Nanobody substitutions against a Mop domain-containing protein

The target is a Mop domain-containing protein from unclassified Hydrogenophaga: MVWVQLRTPGGASLTASVTRESADLLGLAPGLEVLALCKATAVTVLSAARVATAVKGDAAAQRCSLEGRVERVAKGADRDEVVLALEVGGHWVGFAPHPSTARVGSRAVATMPYAAFVVGLVG

The starting nanobody, numbered sequentially along its chain, is: QVQLVETGGGSVQAGDSLTLSCAASERLDDNWVVGWYRQVPGKEREPVAALDYRNGETNYADSVEGRFTISRDNAKNTMYLRMSSLKPEDTAVYYCAAIRLGGSFDLKFYWGQGTQVTVSS

Predicted complex (target, then binder):
Amino acid sequence: MVWVQLRTPGGASLTASVTRESADLLGLAPGLEVLALCKATAVTVLSAARVATAVKGDAAAQRCSLEGRVERVAKGADRDEVVLALEVGGHWVGFAPHPSTARVGSRAVATMPYAAFVVGLVG
Amino acid sequence: QVQLVETGGGSVQAGDSLTLSCAASERLDDNWVVGWYRQVPGKEREPVAALDYRNGETNYADSVEGRFTISRDNAKNTMYLRMSSLKPEDTAVYYCAAIRLGGSFDLKFYWGQGTQVTVSS
């Protein structure tokens, strides 16, 4: 696995984990413009205090976290689908496990492992 | 780089109380989450408690809820873990940790060096 550091147009950085074969096939190099996609089901939405306690020791080093404000909540059986308006710009969809206090207007953190991203070329 | 130093560990008996302190080398503003972790030799470090500096929200591991309290003193740039009703199962090295949120997608933990807590039956 290869770690690829990406920068959003808003200036925030994120890290994606891709196979070396994929990196080679895509020609990944500094300065290349790419898309980073993540399935909403790989995104967990938690309060900041819960993010801090949800991540065990060494595994913490391989996750991204995006702070935002809850814009929409769709209640589900075991977890709620949450749309966040991100502080860095844009929107992110993820799932808040029960019990959840995610409410429209509250602040929350979307967290996902580096391996949850798929990197592709623009166009 | 924020540096964290734990103090207050020691040996106590089951049922006793103990308060741990964690001093930070720089002021932690409202973009930080701080917490306590513990590790028993041969096991993975596990979370104990966390405090969101922005809104004061706390979160606790199920095994310590109702017995442990995380708090802070901003004037002293210090956070605390008050541990009451201690059990032998609470014996571990306790680490304080800080995580800066905002401006970055990557979680980065800053760790103290740890302080031993030993609870005898």
């Amino acid at each position: 696995m290869v770690w690829v550091q990406l920068r959003t147009p808003g200036g925030a950085s994120l890290t994606a984990s891709v196979t070396r074969e994929s990196a080679d096939l895509l020609g990944l190099a500094p300065g290349l413009e790419v898309l980073a996609l993540c399935k909403a089901t790989a995104v967990t939405v938690l309060s900041a205090a819960r993010v801090a306690t949800a991540v065990k020791g060494d595994a913490a080093a391989q996750r991204c976290s995006l702070e935002g404000r809850v814009e929409r909540v769709a209640k589900g059986a075991d977890r709620d689908e949450v749309v966040l308006a991100l502080e860095v710009g844009g929107h992110w969809v993820g799932f808040a496990p029960h019990p959840s206090t995610a409410r429209v207007g509250s602040r929350a953190v979307a967290t996902m492992p580096y391996a949850a991203f798929v990197v592709g070329l623009v166009g | 780089q924020v540096q964290l130093v734990e103090t207050g560990g020691g040996s106590v008996q089951a049922g006793d109380s103990l308060t741990l302190s964690c001093a930070a080398s720089e002021r932690l503003d409202d973009n930080w989450v701080v917490g306590w972790y513990r590790q028993v030799p041969g096991k993975e470090r596990e979370p104990v408690a966390a405090l969101d500096y922005r809104n004061g929200e706390t979160n606790y591991a199920d095994s310590v809820e109702g017995r442990f309290t995380i708090s802070r003193d901003n004037a002293k740039n210090t956070m605390y873990l008050r541990m009451s009703s201690l059990k032998p199962e609470d014996t571990a090295v306790y680490y304080c940790a800080a995580i800066r949120l905002g401006g970055s997608f990557d979680l980065k933990f800053y760790w103290g060096q740890g302080t031993q807590v030993t609870v005898s039956s």

All structures and binding changes here are predictions, not measurements.

1. Problem: Binder Leu107, in CDR3, rests against target Val51. Does p.Leu107Asn improve predicted binding? Solution: Yes, it goes up, and this mutant becomes the current lead. Asn107 hydrogen-bonds to target Ser65 and pairs backbones with target Arg63, while binder Gly103 pairs with target Glu67. A small polar side chain probably helps CDR3 settle along this strand.

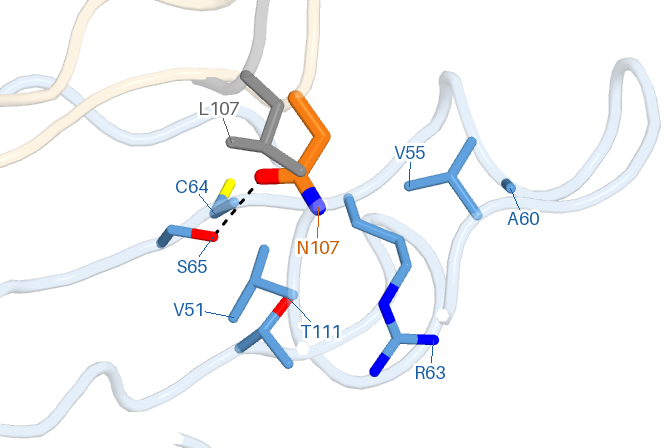
The site of p.Leu107Asn, with the old side chain gray, the new one orange and target residues, including Val51, Arg63 and Ser65, blue. The close-ups each come from a single predicted structure, whose polar contacts are dashed; some don't hold up in repeat predictions, and the text doesn't count them.

2. Problem: In CDR3, Leu101 touches target Ala48 and Glu67, while Phe105 contacts target Val109 and pairs backbones with Ser65. Would p.Leu101Met + p.Phe105Tyr make a better or worse binder? Solution: A far worse one, as modelled, so the current lead stays. Met101 meets target Val109 and Tyr105 meets Leu66. Backbone bonds to target Ser65 and Glu67 disappear, suggesting that the loop loosens from the strand.

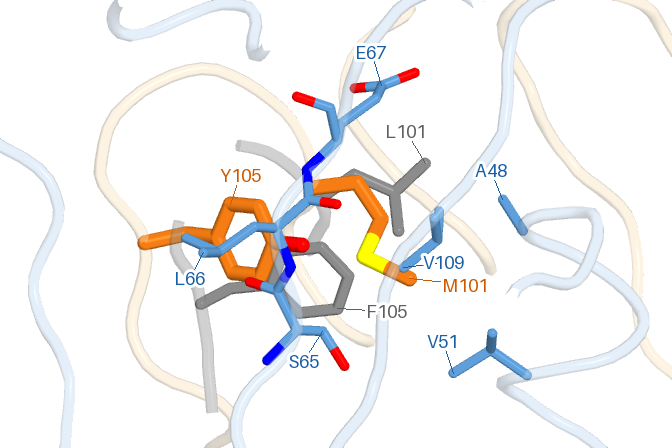
The sites of p.Leu101Met + p.Phe105Tyr, with target Ala48, Ser65, Leu66 and Val109.

3. Problem: In CDR2, Arg54 forms a salt bridge with target Glu67 near like-charged Arg107, Glu57 hydrogen-bonds to target Ser47, and Asn59 to target Thr53. With p.Arg54Asn + p.Glu57Tyr + p.Asn59Asp, is the complex more or less stable? Solution: Less stable, by prediction, and the mutant is dropped. Asn54 touches target Arg107 and Tyr57 reaches Arg103. New salt bridges, binder Asp59 to target Arg50 and binder Asp52 to target Arg107, apparently cannot offset the lost bonds.

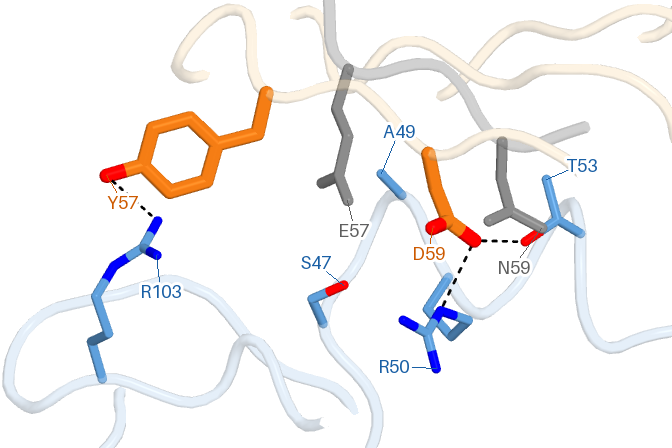
The sites of p.Glu57Tyr + p.Asn59Asp, with target Ser47, Arg50, Thr53 and Arg103.

4. Problem: Binder Glu57 bonds to target Ser47 and lies against Ala49. Does p.Glu57Tyr alone strengthen binding? Solution: No, predicted binding falls sharply, and the current lead stands. No reliable binding arrangement emerges. A bulky ring probably cannot replace the carboxylate beside target Ser47, though why the preceding triple mutant suffers less is unclear.

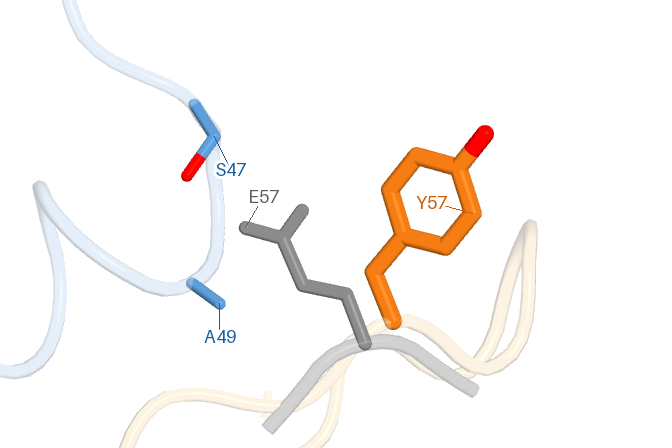
The site of p.Glu57Tyr, with target Ser47 and Ala49.

5. Problem: Binder Arg54 lies by target Glu67 and Arg107, while Ile99 in CDR3 has no lasting contact. Is p.Arg54Gly + p.Ile99Leu a better or worse binder? Solution: Better, as computed, and it becomes the current lead. Neither new residue touches the target consistently. Relief from charge repulsion may offset the lost salt bridge, but the contacts do not explain the gain.

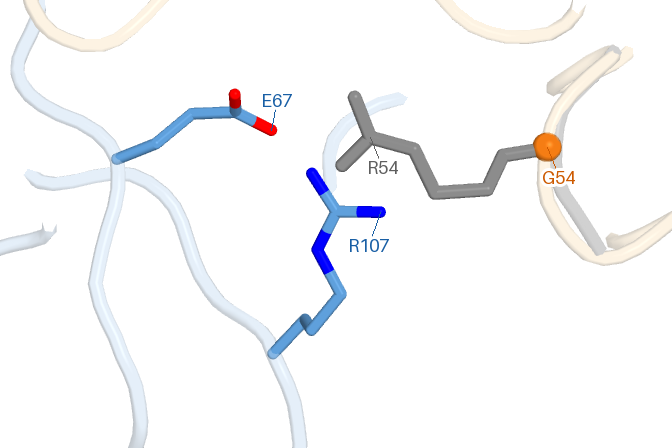
The site of p.Arg54Gly, with target Glu67 and Arg107.

6. Problem: Binder Ala50 and Glu57 in CDR2 touch target Ala49, with Glu57 also bonding to Ser47. Gly102 in CDR3 grazes target Glu67 and Glu87. Would p.Ala50Val + p.Glu57Pro + p.Gly102Thr raise or lower the complex's stability? Solution: Predicted stability drops greatly, and the mutant is discarded. Val50 retains target Ala49 and Thr102 bonds to Glu67, but the binder shifts, bringing Pro57 against target Gly105 and Ser106. Losing the Ser47 bond may again contribute.

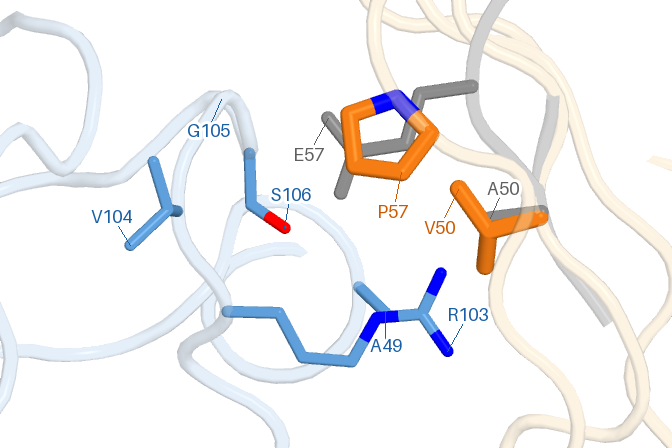
The sites of p.Ala50Val + p.Glu57Pro, designs superposed, with target Ala49, Gly105 and Ser106.

7. Problem: Binder Gly54 has no lasting contact, Leu101 touches target Ala48, and Phe105 lies on target Ser65 and Val109. Does p.Gly54Arg + p.Leu101Val + p.Phe105Tyr improve binding? Solution: Yes, predicted binding rises, and all three carry forward in the current lead. Arg54 regains target Glu67, Val101 makes no regular contact, and binder Asp106 bonds to target Thr15. Unlike in mutant 2, Tyr105 keeps the backbone bond to target Ser65, so its effect seems to depend on its neighbours. No substitution earns sole credit.

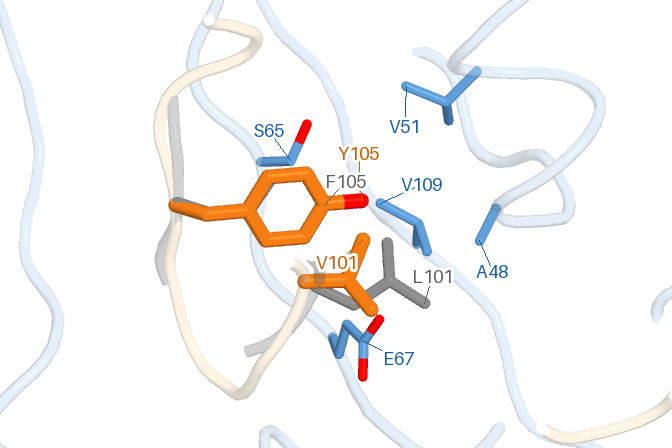
The sites of p.Leu101Val + p.Phe105Tyr, with target Ala48, Ser65 and Val109.

8. Problem: In CDR3, Ser104 touches target Ala12 and bonds to the Ser13 backbone, while Asp106 hydrogen-bonds to target Thr15 and Tyr114. Does p.Ser104Glu + p.Asp106Phe give a better or worse binder? Solution: Much worse in the prediction, so it is set aside. The binder finds no convincing placement. Glutamate may crowd the serine's site, and phenylalanine cannot reproduce aspartate's hydrogen bonds.

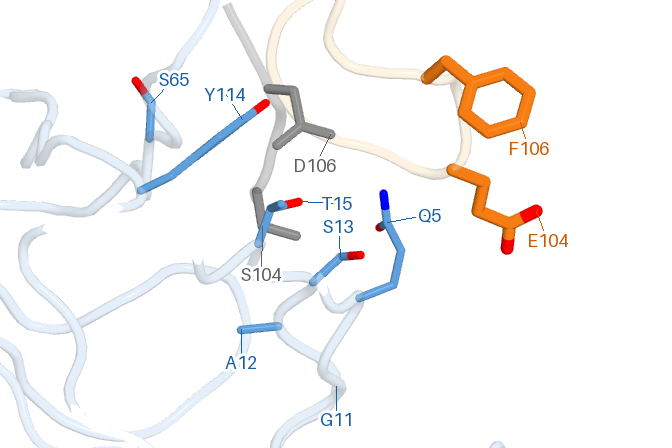
The sites of p.Ser104Glu + p.Asp106Phe, designs superposed, with target Ser13, Thr15 and Tyr114.

9. Problem: Binder Arg54 pairs with target Glu67, Ser104 with target Ser13, and Tyr105 with target Ser65. With p.Arg54Gly + p.Ser104Leu + p.Tyr105Arg, is the complex more or less stable? Solution: Far less stable, as computed, and the current lead holds. The mutant's position is uncertain. Since Gly54 was tolerated earlier, suspicion falls on CDR3, which loses a small hydroxyl side chain and an aromatic ring.

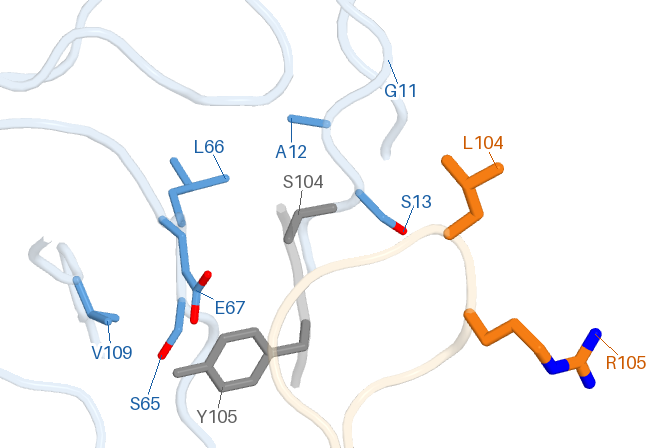
The sites of p.Ser104Leu + p.Tyr105Arg, designs superposed, with target Ala12, Ser13 and Ser65.

10. Problem: Binder Asp106 bonds to target Thr15 and Tyr114, and Asn107 to target Arg63 and Ser65. Does p.Asp106Thr + p.Asn107Leu tighten binding? Solution: No, modelled binding is much weaker, and neither is kept. Thr106 still bonds to target Thr15, and Leu107 keeps the Arg63 backbone pairing and touches Val51. Hydrogen bonds to target Tyr114 and Ser65 vanish, and hydrophobic contact seems a poor replacement.

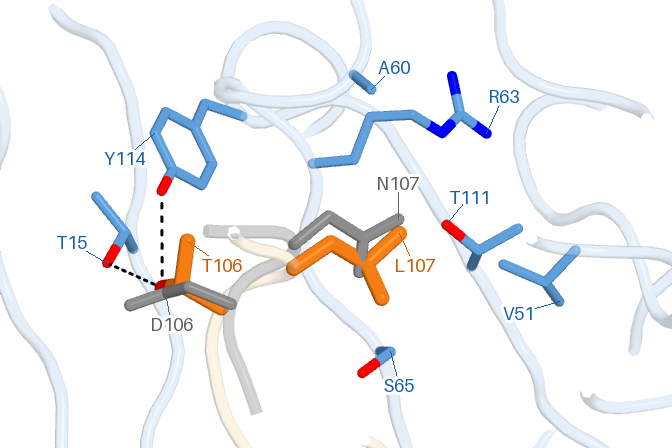
The sites of p.Asp106Thr + p.Asn107Leu, with target Thr15, Val51, Ser65 and Tyr114.

11. Problem: Binder Asn107 holds target Arg63 and Ser65, and Phe109, also in CDR3, rests on target Ala52. Would p.Asn107Arg + p.Phe109Met be a better or worse binder? Solution: Considerably worse, by prediction, leaving the current lead unchanged. No dependable complex is modelled. Arginine beside target Arg63 could cause repulsion, and methionine may cover the helix less well than a ring.

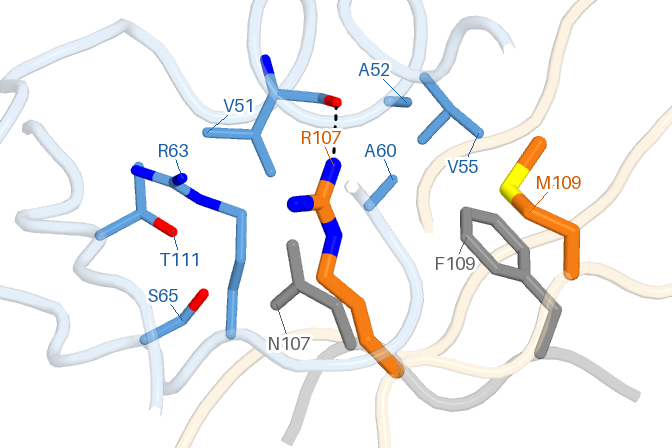
The sites of p.Asn107Arg + p.Phe109Met, with target Ala52, Arg63 and Ser65.

12. Problem: Binder Asn59 hydrogen-bonds to target Thr53, Asp106 to target Thr15 and Tyr114, and Asn107 to target Ser65. Would p.Asn59Trp + p.Asp106Trp + p.Asn107Val leave the complex more or less stable? Solution: Much less stable, as modelled, and the mutant is dropped. Its docking is unresolved. Three compact polar groups give way to largely hydrophobic ones, probably sacrificing hydrogen bonds and crowding the interface.

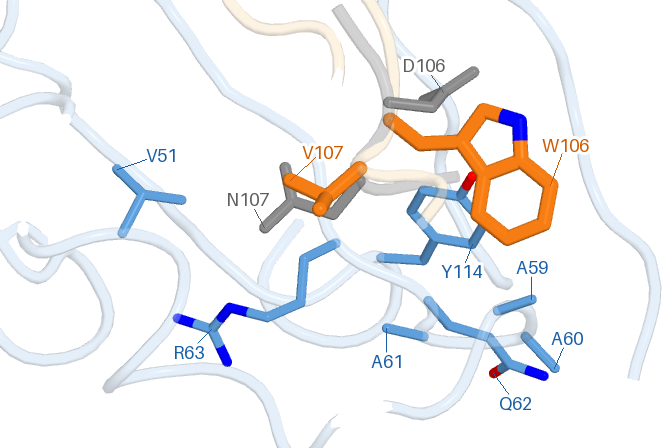
The sites of p.Asp106Trp + p.Asn107Val, with target Val51, Arg63 and Tyr114.

13. Problem: In CDR2, Asp52 brushes target Ala48 and Ala49, and Arg54 pairs with target Glu67. Does p.Asp52Tyr + p.Arg54His improve binding? Solution: No, predicted binding drops steeply, and the current lead remains. The model cannot place the binder with confidence. Binder position 54 can do without its salt bridge, so tyrosine crowding the target helix is a plausible, though unisolated, cause.

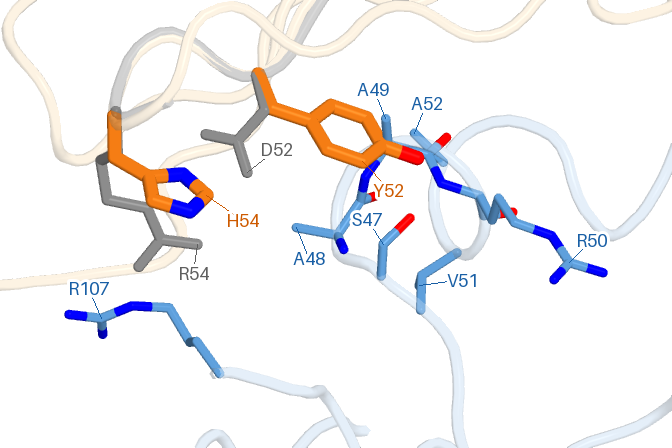
The sites of p.Asp52Tyr + p.Arg54His, designs superposed, with target Ala48, Ala49 and Arg107.

14. Problem: Binder Ser104 touches target Ala12 and bonds to the Ser13 backbone. Does p.Ser104Thr make a better or worse binder? Solution: A worse one, as computed, so serine stays. Thr104 keeps both contacts and adds target Leu66 and Val88, but binder Asp106 loses its bond to target Thr15. The extra methyl may nudge the loop out of position.

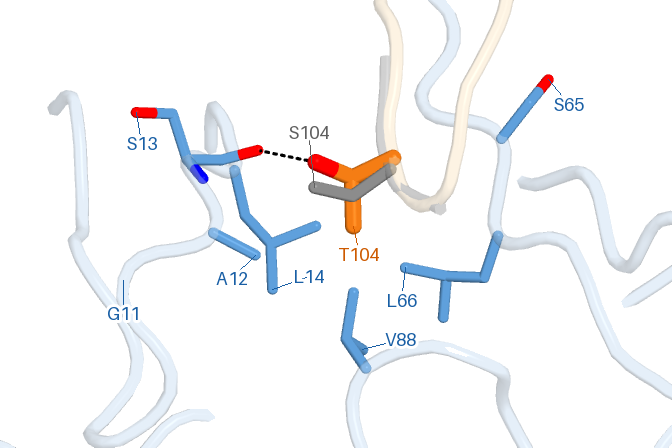
The site of p.Ser104Thr, with target Ala12, Ser13, Leu66 and Val88.

15. Problem: Binder Asp52 skims target Ala48 and Ala49, Tyr105 pairs with target Ser65, and Asp106 bonds to target Thr15 and Tyr114. With p.Asp52Gly + p.Tyr105Leu + p.Asp106Phe, is the complex more or less stable? Solution: Far less stable, by prediction, and none is kept. Gly52 grazes target Ala49, Leu105 grazes Ser13, and Phe106 meets Gln5. Neighbouring bonds to the target's Ser13 and Glu67 backbones also break, suggesting that CDR3 slips.

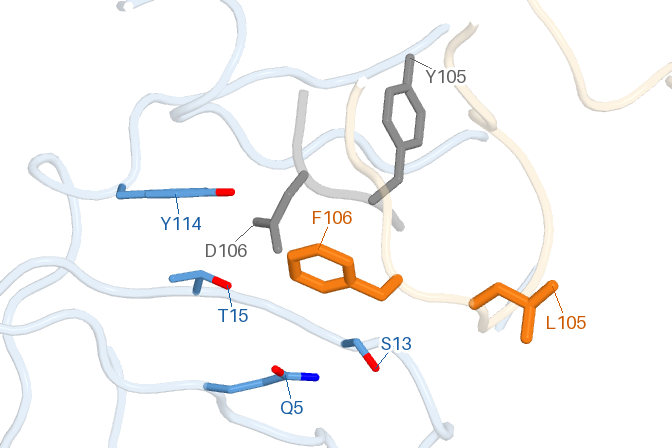
The sites of p.Tyr105Leu + p.Asp106Phe, designs superposed, with target Gln5, Ser13, Thr15 and Tyr114.

The best design is mutant 7, which carries p.Ile99Leu + p.Leu101Val + p.Phe105Tyr + p.Leu107Asn. It has a confidently modelled interface and is predicted to bind far better than the start: QVQLVETGGGSVQAGDSLTLSCAASERLDDNWVVGWYRQVPGKEREPVAALDYRNGETNYADSVEGRFTISRDNAKNTMYLRMSSLKPEDTAVYYCAALRVGGSYDNKFYWGQGTQVTVSS

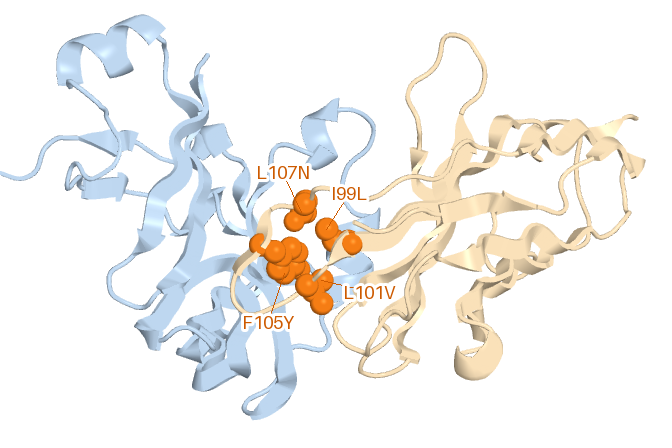
The final complex, with the target pale blue, the binder pale orange and side chains that differ from the start as orange spheres.

The predictions favor a CDR3 whose Gly103, Tyr105 and Asn107 pair backbones with target Glu67, Ser65 and Arg63. They prefer a small hydroxyl side chain at binder position 104, an aromatic at 105, and compact hydrogen-bonding groups in Asp106 and Asn107. Along the target's helix, they favor keeping binder Glu57 by target Ser47, with binder Asn59 at target Thr53 and binder Tyr37 and Phe109 at target Ala52, although these last three are never varied alone. Binder position 54 accepts arginine or glycine. Avoid enlarging binder Ser104, trading the polar groups at 57, 106 and 107 for bulky or hydrophobic ones, and adding contacts at the expense of the backbone pairing.